Q: What is the target?

A: GrpE, a bacterial protein that helps the chaperone DnaK exchange nucleotides. The binder is a 63-residue miniprotein with three helices. All structures and binding effects discussed here come from computation, not measurement.

Q: The target sequence is: MIKKEKKSKETVQVSNTDELVRVKAQMLRALADYDNLQKRVEKDRSRIEQMALVRVVEKLIPAVDMFLKANEHVKDDGLSLAVNSLLNVLKNEGIVMIQPKEGDGFDENQHEAVEAILDDEKDGLIKEMTMSGWKLNDDYIIRPAKVRVYRKEN

The starting binder is: MSERARRLIRALAQTKDPEQFLAQLRENVRRLRERNPDSGDAEIFDALIEQLARAMEEIRALR

Backbone model:
């Protein structure tokens, strides 16, 4: 009888303390879950915004590329100015061309090698760009630039 | 549609209307044809302007 009552008092007091610890832990876990959800929502919003912009750009890029390529031969000042105005609009939204020059280092993240040319002294350098690439800021490669690269012989 | 995409679409419409931008391109090609009537270059740019116009129409349809 006495053992049961003493144990009953200790059990009740331990039970109240354990319940307070459990409720505090549940509250802290709920606050952490809410914070993590807020972070995920913002990340998802940013990603959705980025993908919507990329979708718009992907519809324009083929036409812009073909315009630039055609005007390399014709070299009409009026057409060049109009297309450059369009390029400035894209640049203001963070959409820029990837246009490596001869002698630049090959970067597999921004460039796609379509041909290798033997040159032991210039191994890993770009010989020429065959097609411009496009990126959204420095964060997203819409399309890598296509390049010819120098490679050393084995 | 995101706010950045809407901003891009508005900027591509230049003044108030993307048709004014396309009309300016077509006028530049008309002048090119007058200067170089036998070159075939104007026909190439006409085709490219139509591709650009189609792309802009598809973008407007996303609204």
């Amino acid at each position: 009888m006495i053992k049961k009552e003493k144990k009953s008092k200790e059990t009740v007091q331990v039970s109240n303390t354990d319940e307070l610890v459990r409720v505090k832990a549940q509250m802290l876990r709920a606050l952490a879950d809410y914070d993590n959800l807020q972070k995920r929502v913002e990340k998802d919003r940013s990603r959705i915004e980025q993908m919507a912009l990329v979708r718009v750009v992907e519809k324009l890029i083929p036409a812009v590329d073909m315009f630039l390529k055609a005007n390399e031969h014709v070299k009409d000042d009026g057409l060049s100015l109009a297309v450059n105005s369009l390029l400035n609009v894209l640049k203001n939204e963070g959409i820029v061309m990837i246009q490596p020059k001869e002698g630049d280092g090959f970067d597999e993240n921004q460039h796609e090698a379509v041909e290798a040319i033997l040159d032991d002294e210039k191994d890993g350098l770009i010989k020429e760009m065959t097609m411009s690439g496009w990126k959204l800021n420095d964060d997203y490669i819409i399309r890598p630039a296509k390049v010819r690269v120098y490679r050393k012989e084995n | 549609m995101s706010e950045r995409a809407r901003r891009l679409i508005r900027a591509l419409a230049q003044t108030k209307d993307p048709e004014q931008f396309l009309a300016q391109l077509r006028e530049n090609v008309r002048r090119l044809r007058e200067r170089n009537p036998d070159s075939g270059d104007a026909e190439i740019f006409d085709a490219l302007i139509e591709q650009l116009a189609r792309a802009m129409e598809e973008i407007r349809a996303l609204r």

Where is the site?

A: Mainly on the target's helices between Ile48 and Glu93, including the loop that holds Val74 and Asp76. The starting binder has no reliable predicted placement there. Each variant is compared with the parent, meaning the best design so far.

Q: What does R4W/L62E do?

A: The modelled interface deteriorates. Binder Arg4 in the first helix becomes a bulky aromatic, and Leu62 in the third becomes an acid. Neither version settles on the target, so contacts offer no explanation.

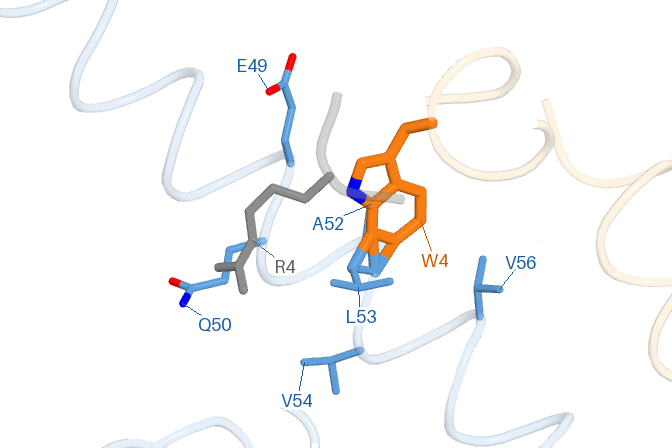
R4W near target Glu49, Ala52 and Leu53, with the old binder laid onto the new pose, the old side chain gray, the new one orange and target residues blue. The close-ups each come from a single predicted structure, whose polar contacts are dashed; the text goes by what most predictions agree on, which may be fewer bonds.

Q: And L52T?

A: This swap also makes the modelled interface deteriorate. Threonine is smaller and more polar than leucine and less suited to the third helix, but with both placements uncertain, the cause is open.

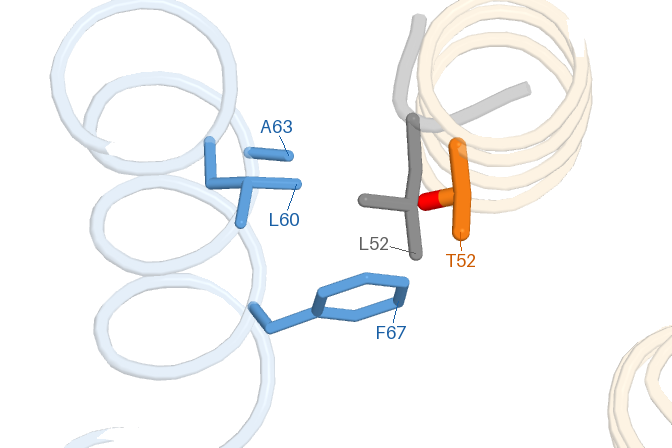
L52T with target Leu60, Ala63 and Phe67.

Q: What about N28K/I44M/Q51E?

A: The model shows deterioration. The second helix gains a positive charge, and the third a flexible methionine and a negative charge. There is no dependable pose, and no single swap can be blamed.

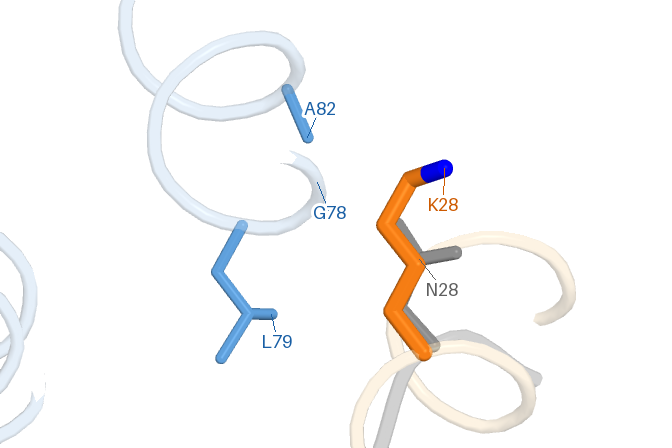
N28K with target Gly78, Leu79 and Ala82.

Q: How does S2F/A55G/E58F fare?

A: Its modelled interface deteriorates. Phenylalanines enter the opening loop and third helix, and glycine may loosen that helix. The extra nonpolar surface does not yield a trustworthy placement.

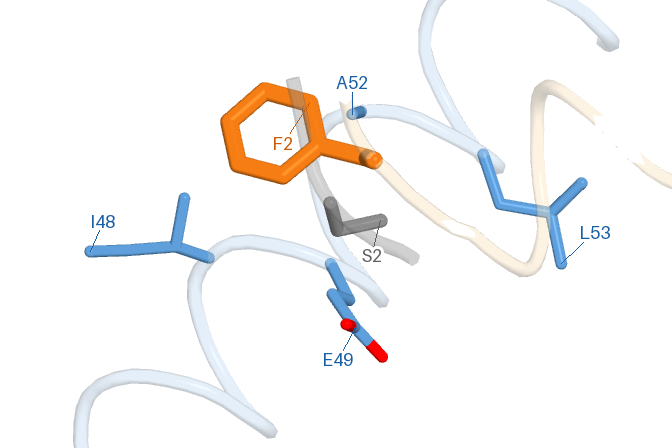
S2F with target Ile48, Glu49, Ala52 and Leu53.

Q: And F45D/E58Q?

A: Again the predicted interface deteriorates. The third helix trades an aromatic ring for an acid at 45 and loses a charge at 58. The pose stays unresolved, so no contact accounts for it.

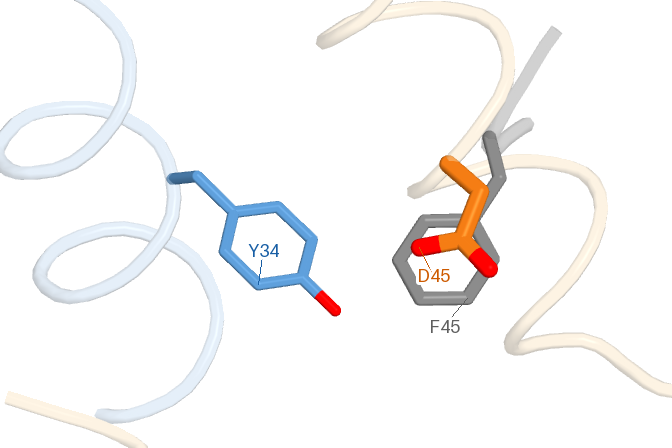
F45D near target Tyr34, with the old binder laid onto the new pose.

Q: What happens with R4V?

A: The modelled interface deteriorates, leaving the starting design as parent. Valine removes a long, charged side chain and favors helices less, though without a reliable pose either explanation is a guess.

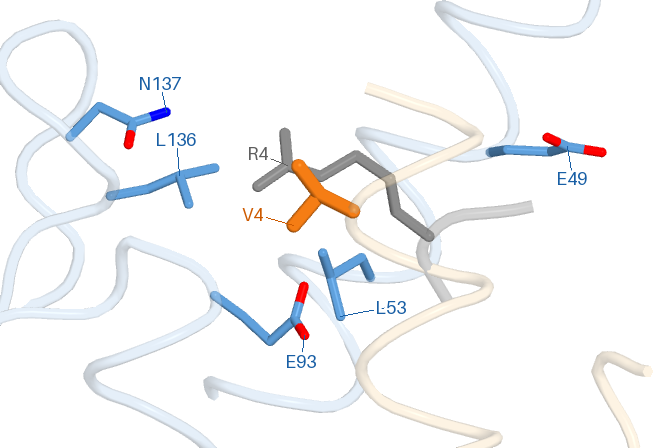
R4V with target Glu49, Leu53 and Glu93.

Q: What does L12F/L48A/L62I give?

A: The modelled interface improves, and this variant becomes the parent. The binder now has a defined placement. In its first helix, Phe12 lies against target Leu60, Leu86 and Val89. In its third, Ala48 meets target Met66 and Phe67, and Ile62 rests against target Lys59. A larger ring in one place and a smaller side chain in another may let the helices seat together, but the swaps share the credit.

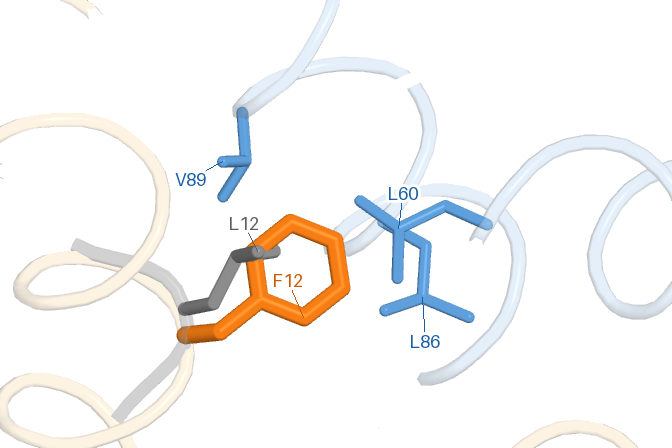
L12F with target Leu60, Leu86 and Val89.

Q: How about E3Q/L52N?

A: The modelled interface deteriorates sharply, and the placement becomes uncertain again. Binder Glu3, in the first helix, has no consistent target contact in the parent, whereas Leu52 sits against target Ala63 and Phe67. Polar asparagine on that nonpolar patch is the likelier cause, although the swaps are not separated.

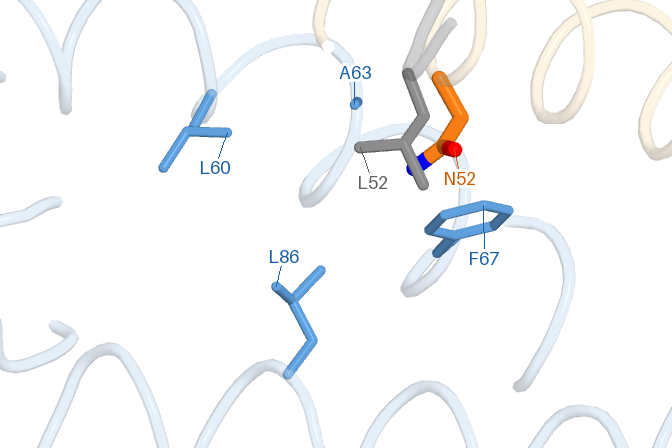
L52N with target Leu60, Ala63, Phe67 and Leu86.

Q: And N28K by itself?

A: It improves the modelled interface and is kept. Binder Lys28 touches target Leu79, as asparagine did, and binder Leu32 gains contact with target Asp76. Lysine may steady the second helix or suit the nearby acid, though no salt bridge from it appears. The same swap was in an earlier losing combination, so its companions or the parent evidently matter.

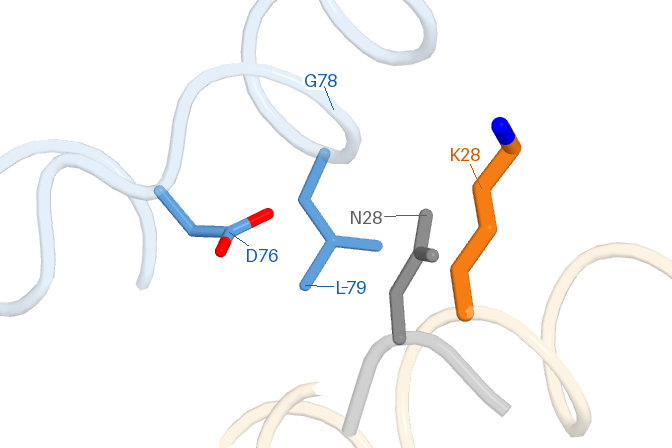
N28K with target Asp76, Gly78 and Leu79.

Q: What comes of S2T/L8F?

A: A large improvement in the modelled interface, giving a new parent. Binder Leu8, in the first helix, touched target Leu53, Val89, Leu90 and Glu93. Phe8 keeps those and reaches Val56, Val57 and Leu60, apparently filling a hydrophobic hollow more completely. Binder Thr2 adds target Ala52 to serine's contact with Glu49, and binder Lys28 picks up target Ala82.

The gain comes even though binder Arg4 loses a hydrogen bond to the backbone of target Glu93, and binder Ala55 leaves target Lys59. The ring is the probable main contributor, but it is not tested alone.

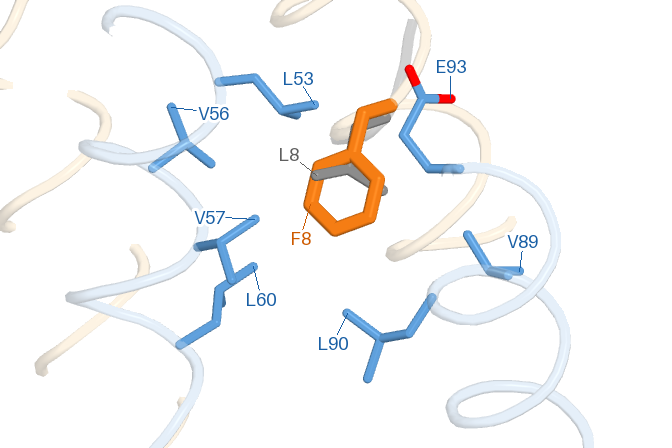
L8F with target Leu53, Val56, Val57, Leu60, Val89, Leu90 and Glu93.

Q: What about I9L/I44M?

A: The modelled interface improves, and both swaps carry forward. Binder Leu9 contacts target Val56 just as isoleucine did. In the third helix, Ile44 touched only target Ala70, while the longer Met44 also extends to Lys69 and His73. Binder Ala55 regains target Lys59. Methionine's reach is a plausible reason, though leucine may also help by favoring the first helix.

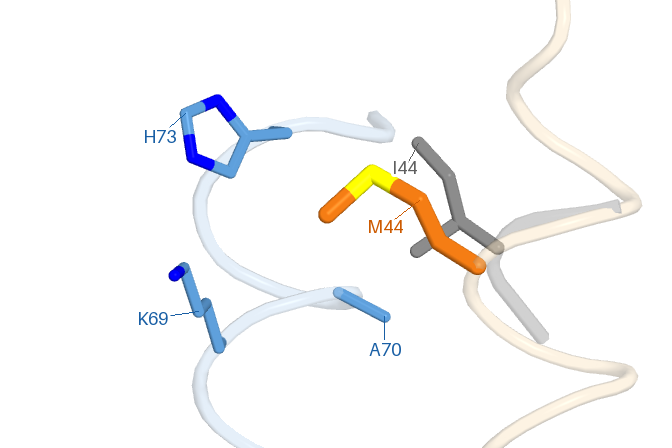
I44M with target Lys69, Ala70 and His73.

Q: And E43D/Q51E?

A: The modelled interface is essentially unchanged, so the parent stays. Both swaps are in the third helix. Neither acid at 43 keeps a steady contact, and binder Glu51 lies against target Pro62, Ala63 and Met66 just like glutamine. Their similar shapes may matter more here than charge.

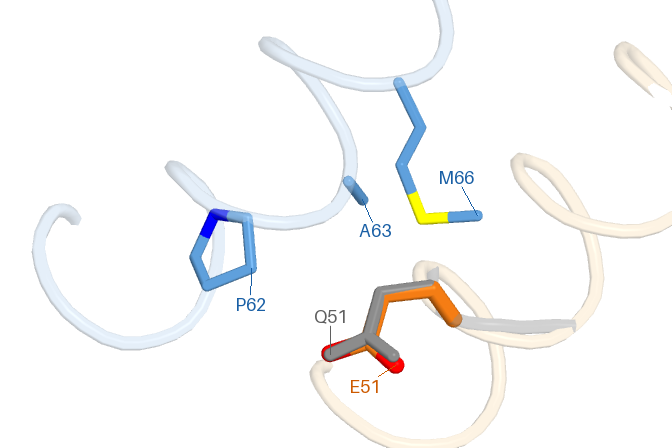
Q51E with target Pro62, Ala63 and Met66.

Q: How does F45W/A48L/L52V turn out?

A: The modelled interface deteriorates severely, with no dependable pose left. In the parent, binder Phe45 fits against target Phe67, Ala70, Asn71, Val74 and Leu79. Binder Ala48 meets Met66 and Phe67, and binder Leu52 meets Ala63 and Phe67. All of them thus surround the same target ring. Enlarging two and shortening the other probably spoils the fit, even though all stay hydrophobic.

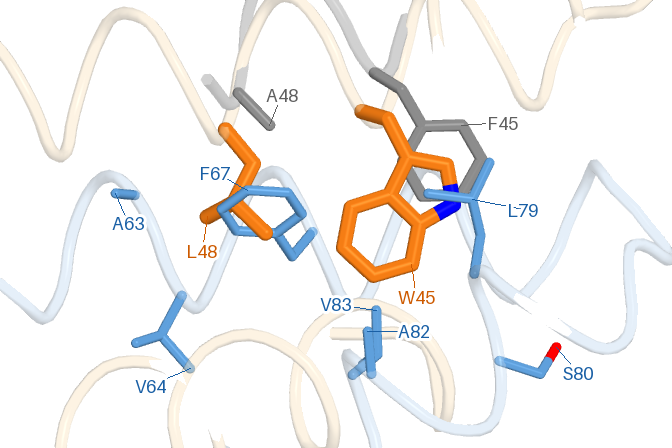
F45W and A48L near target Ala63, Val64, Phe67 and Leu79, with the variant laid onto the earlier design's pose.

Q: What does V29T do?

A: It leaves the modelled interface about level and is not kept. Binder Val29, in the second helix, rests on target Leu79, which the similarly shaped but more polar threonine only grazes. Binder Leu25 gains contact with target Phe67, perhaps compensating.

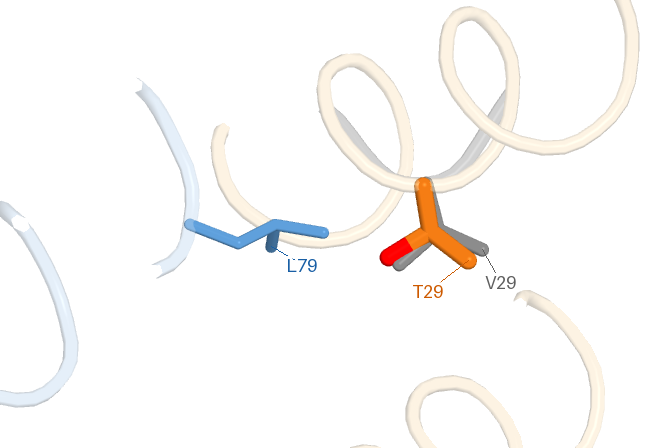
V29T with target Leu79.

Q: And F8V/Q14F?

A: Here the modelled interface deteriorates greatly. Binder Val8 retains only target Leu90 and Glu93 from the ring's broad footprint. In the loop after the first helix, binder Gln14 gives up its hydrogen bond to target Ser85, and its replacement touches Leu60. Binder Phe12 loses target Val89 and Leu90, and binder Val29 loses Leu79.

There are gains: binder Arg4 contacts target Glu49 and hydrogen-bonds to the Glu93 backbone, and binder Arg7 forms a salt bridge with Glu93. These seem unable to offset the lost packing, though either swap could contribute to the decline.

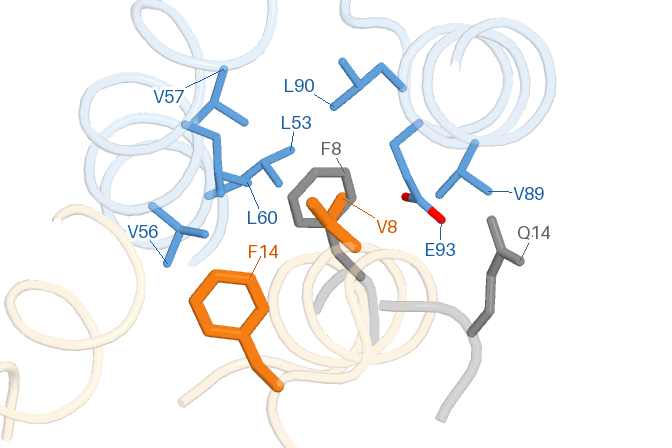
F8V and Q14F with target Leu53, Val56, Val57, Leu60, Val89, Leu90 and Glu93.

Q: What is the effect of F45A?

A: A steep deterioration of the modelled interface. Alanine only brushes target Ala70, abandoning the ring's contacts with Phe67, Asn71, Val74 and Leu79. The second helix suffers too: binder Lys28 and Val29 lose target Leu79, and binder Leu32 loses Asp76. This lone swap suggests that Phe45 both fills a pocket and holds the neighboring helix against the target.

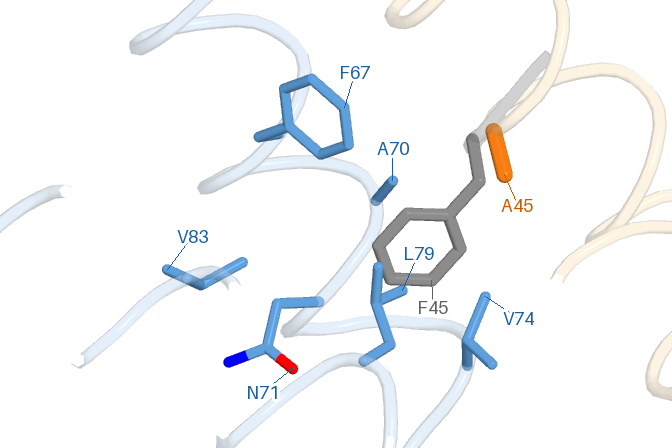
F45A with target Phe67, Ala70, Asn71, Val74 and Leu79.

Q: And A11P?

A: The modelled interface deteriorates drastically, and the pose is no longer reliable. Binder Ala11 touches target Val89 from the first helix. Proline lacks the backbone hydrogen a helix needs, so it probably distorts the segment carrying Phe8 and Phe12.

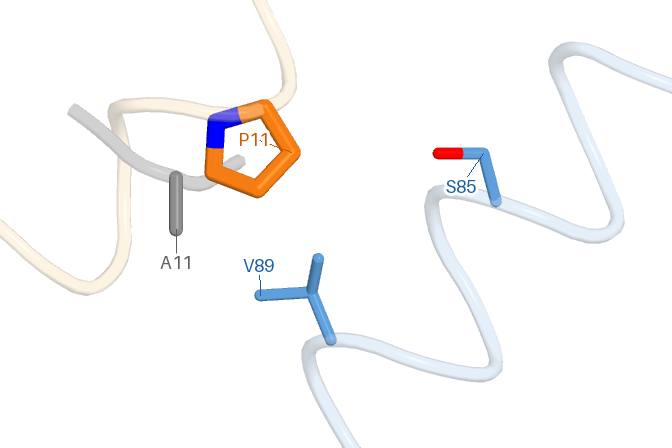
A11P with target Ser85 and Val89.

Q: How about A5V/F8M/L9R?

A: With these first-helix swaps, the modelled interface deteriorates heavily and the placement becomes doubtful. In the parent, binder Ala5 lightly touches target Ala52, Leu53 and Val56, Phe8 fills the hydrophobic hollow, and Leu9 lies on Val56. Valine might crowd the surface, methionine lacks the broad ring, and arginine brings charge to a nonpolar contact. Their effects cannot be separated.

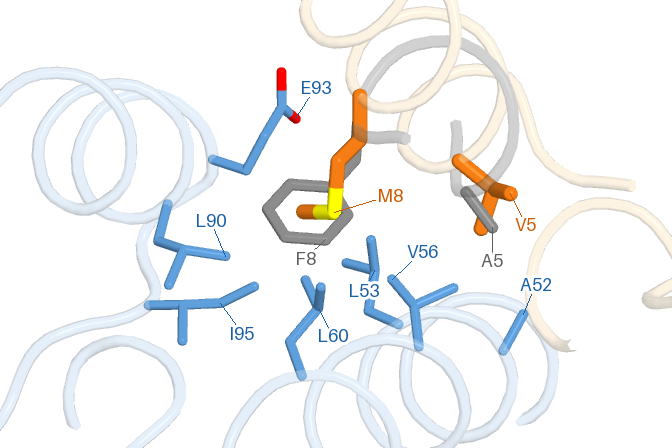
F8M and A5V with target Ala52, Leu53, Val56, Leu60 and Leu90.

Q: What does T2P/A11V do?

A: The modelled interface hardly changes, and the parent stands. Binder Pro2 keeps threonine's contacts with target Glu49 and Ala52, and Val11 keeps alanine's with Val89. Binder Arg4 adds a backbone hydrogen bond with target Glu49, and binder Ala5 settles against Ala52, without net benefit. Proline appears acceptable in the opening loop, and tolerance of valine at 11 supports a backbone explanation for A11P.

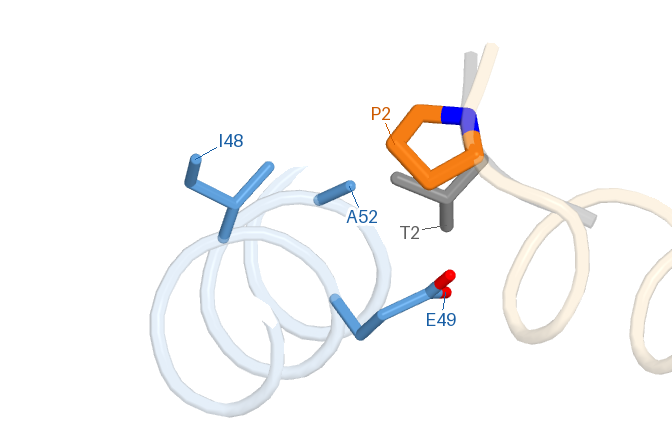
T2P with target Ile48, Glu49 and Ala52.

Q: Which design is best overall?

A: The parent produced by I9L/I44M, carrying S2T/L8F/I9L/L12F/N28K/I44M/L48A/L62I relative to the start. Its modelled interface is greatly improved, and its pose is predicted with confidence.

Its sequence is: MTERARRFLRAFAQTKDPEQFLAQLREKVRRLRERNPDSGDAEMFDAAIEQLARAMEEIRAIR

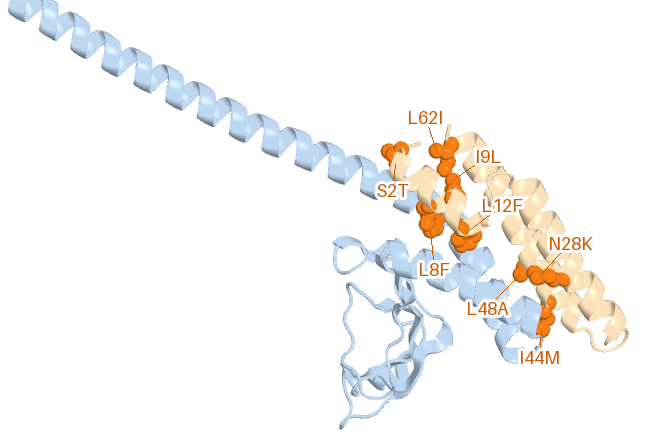
The whole final complex, with the target pale blue, the binder pale orange and side chains that differ from the start as orange spheres.

Q: What does this target want from a binder?

A: The predictions favor closely fitted hydrophobic side chains in two regions. From the first helix, Phe8 and Phe12 cover the surface around target Leu60, Val89 and Leu90, with Leu9 on Val56. From the third, Phe45, small Ala48 and Leu52 surround target Phe67, while Met44 reaches toward His73 and Ile59 meets Val56, Lys59 and Leu60. Lys28 helps in the second helix, beside target Leu79. Phe45, Lys28 and avoiding proline at 11 have support from single swaps; the other preferences rest on combinations or contacts.

Polar contacts border this core: binder Arg4, Arg35 and Glu58 form modelled salt bridges with target Glu93, Asp76 and Lys59 respectively, and binder Gln14 hydrogen-bonds to target Ser85. Positions 2, 29, 43 and 51 tolerate the changes tried on the best design. The predictions argue against shrinking the rings at 8 or 45, enlarging 45 and 48 while shortening 52, putting polar side chains at 9 or 52, and interrupting the first helix with proline.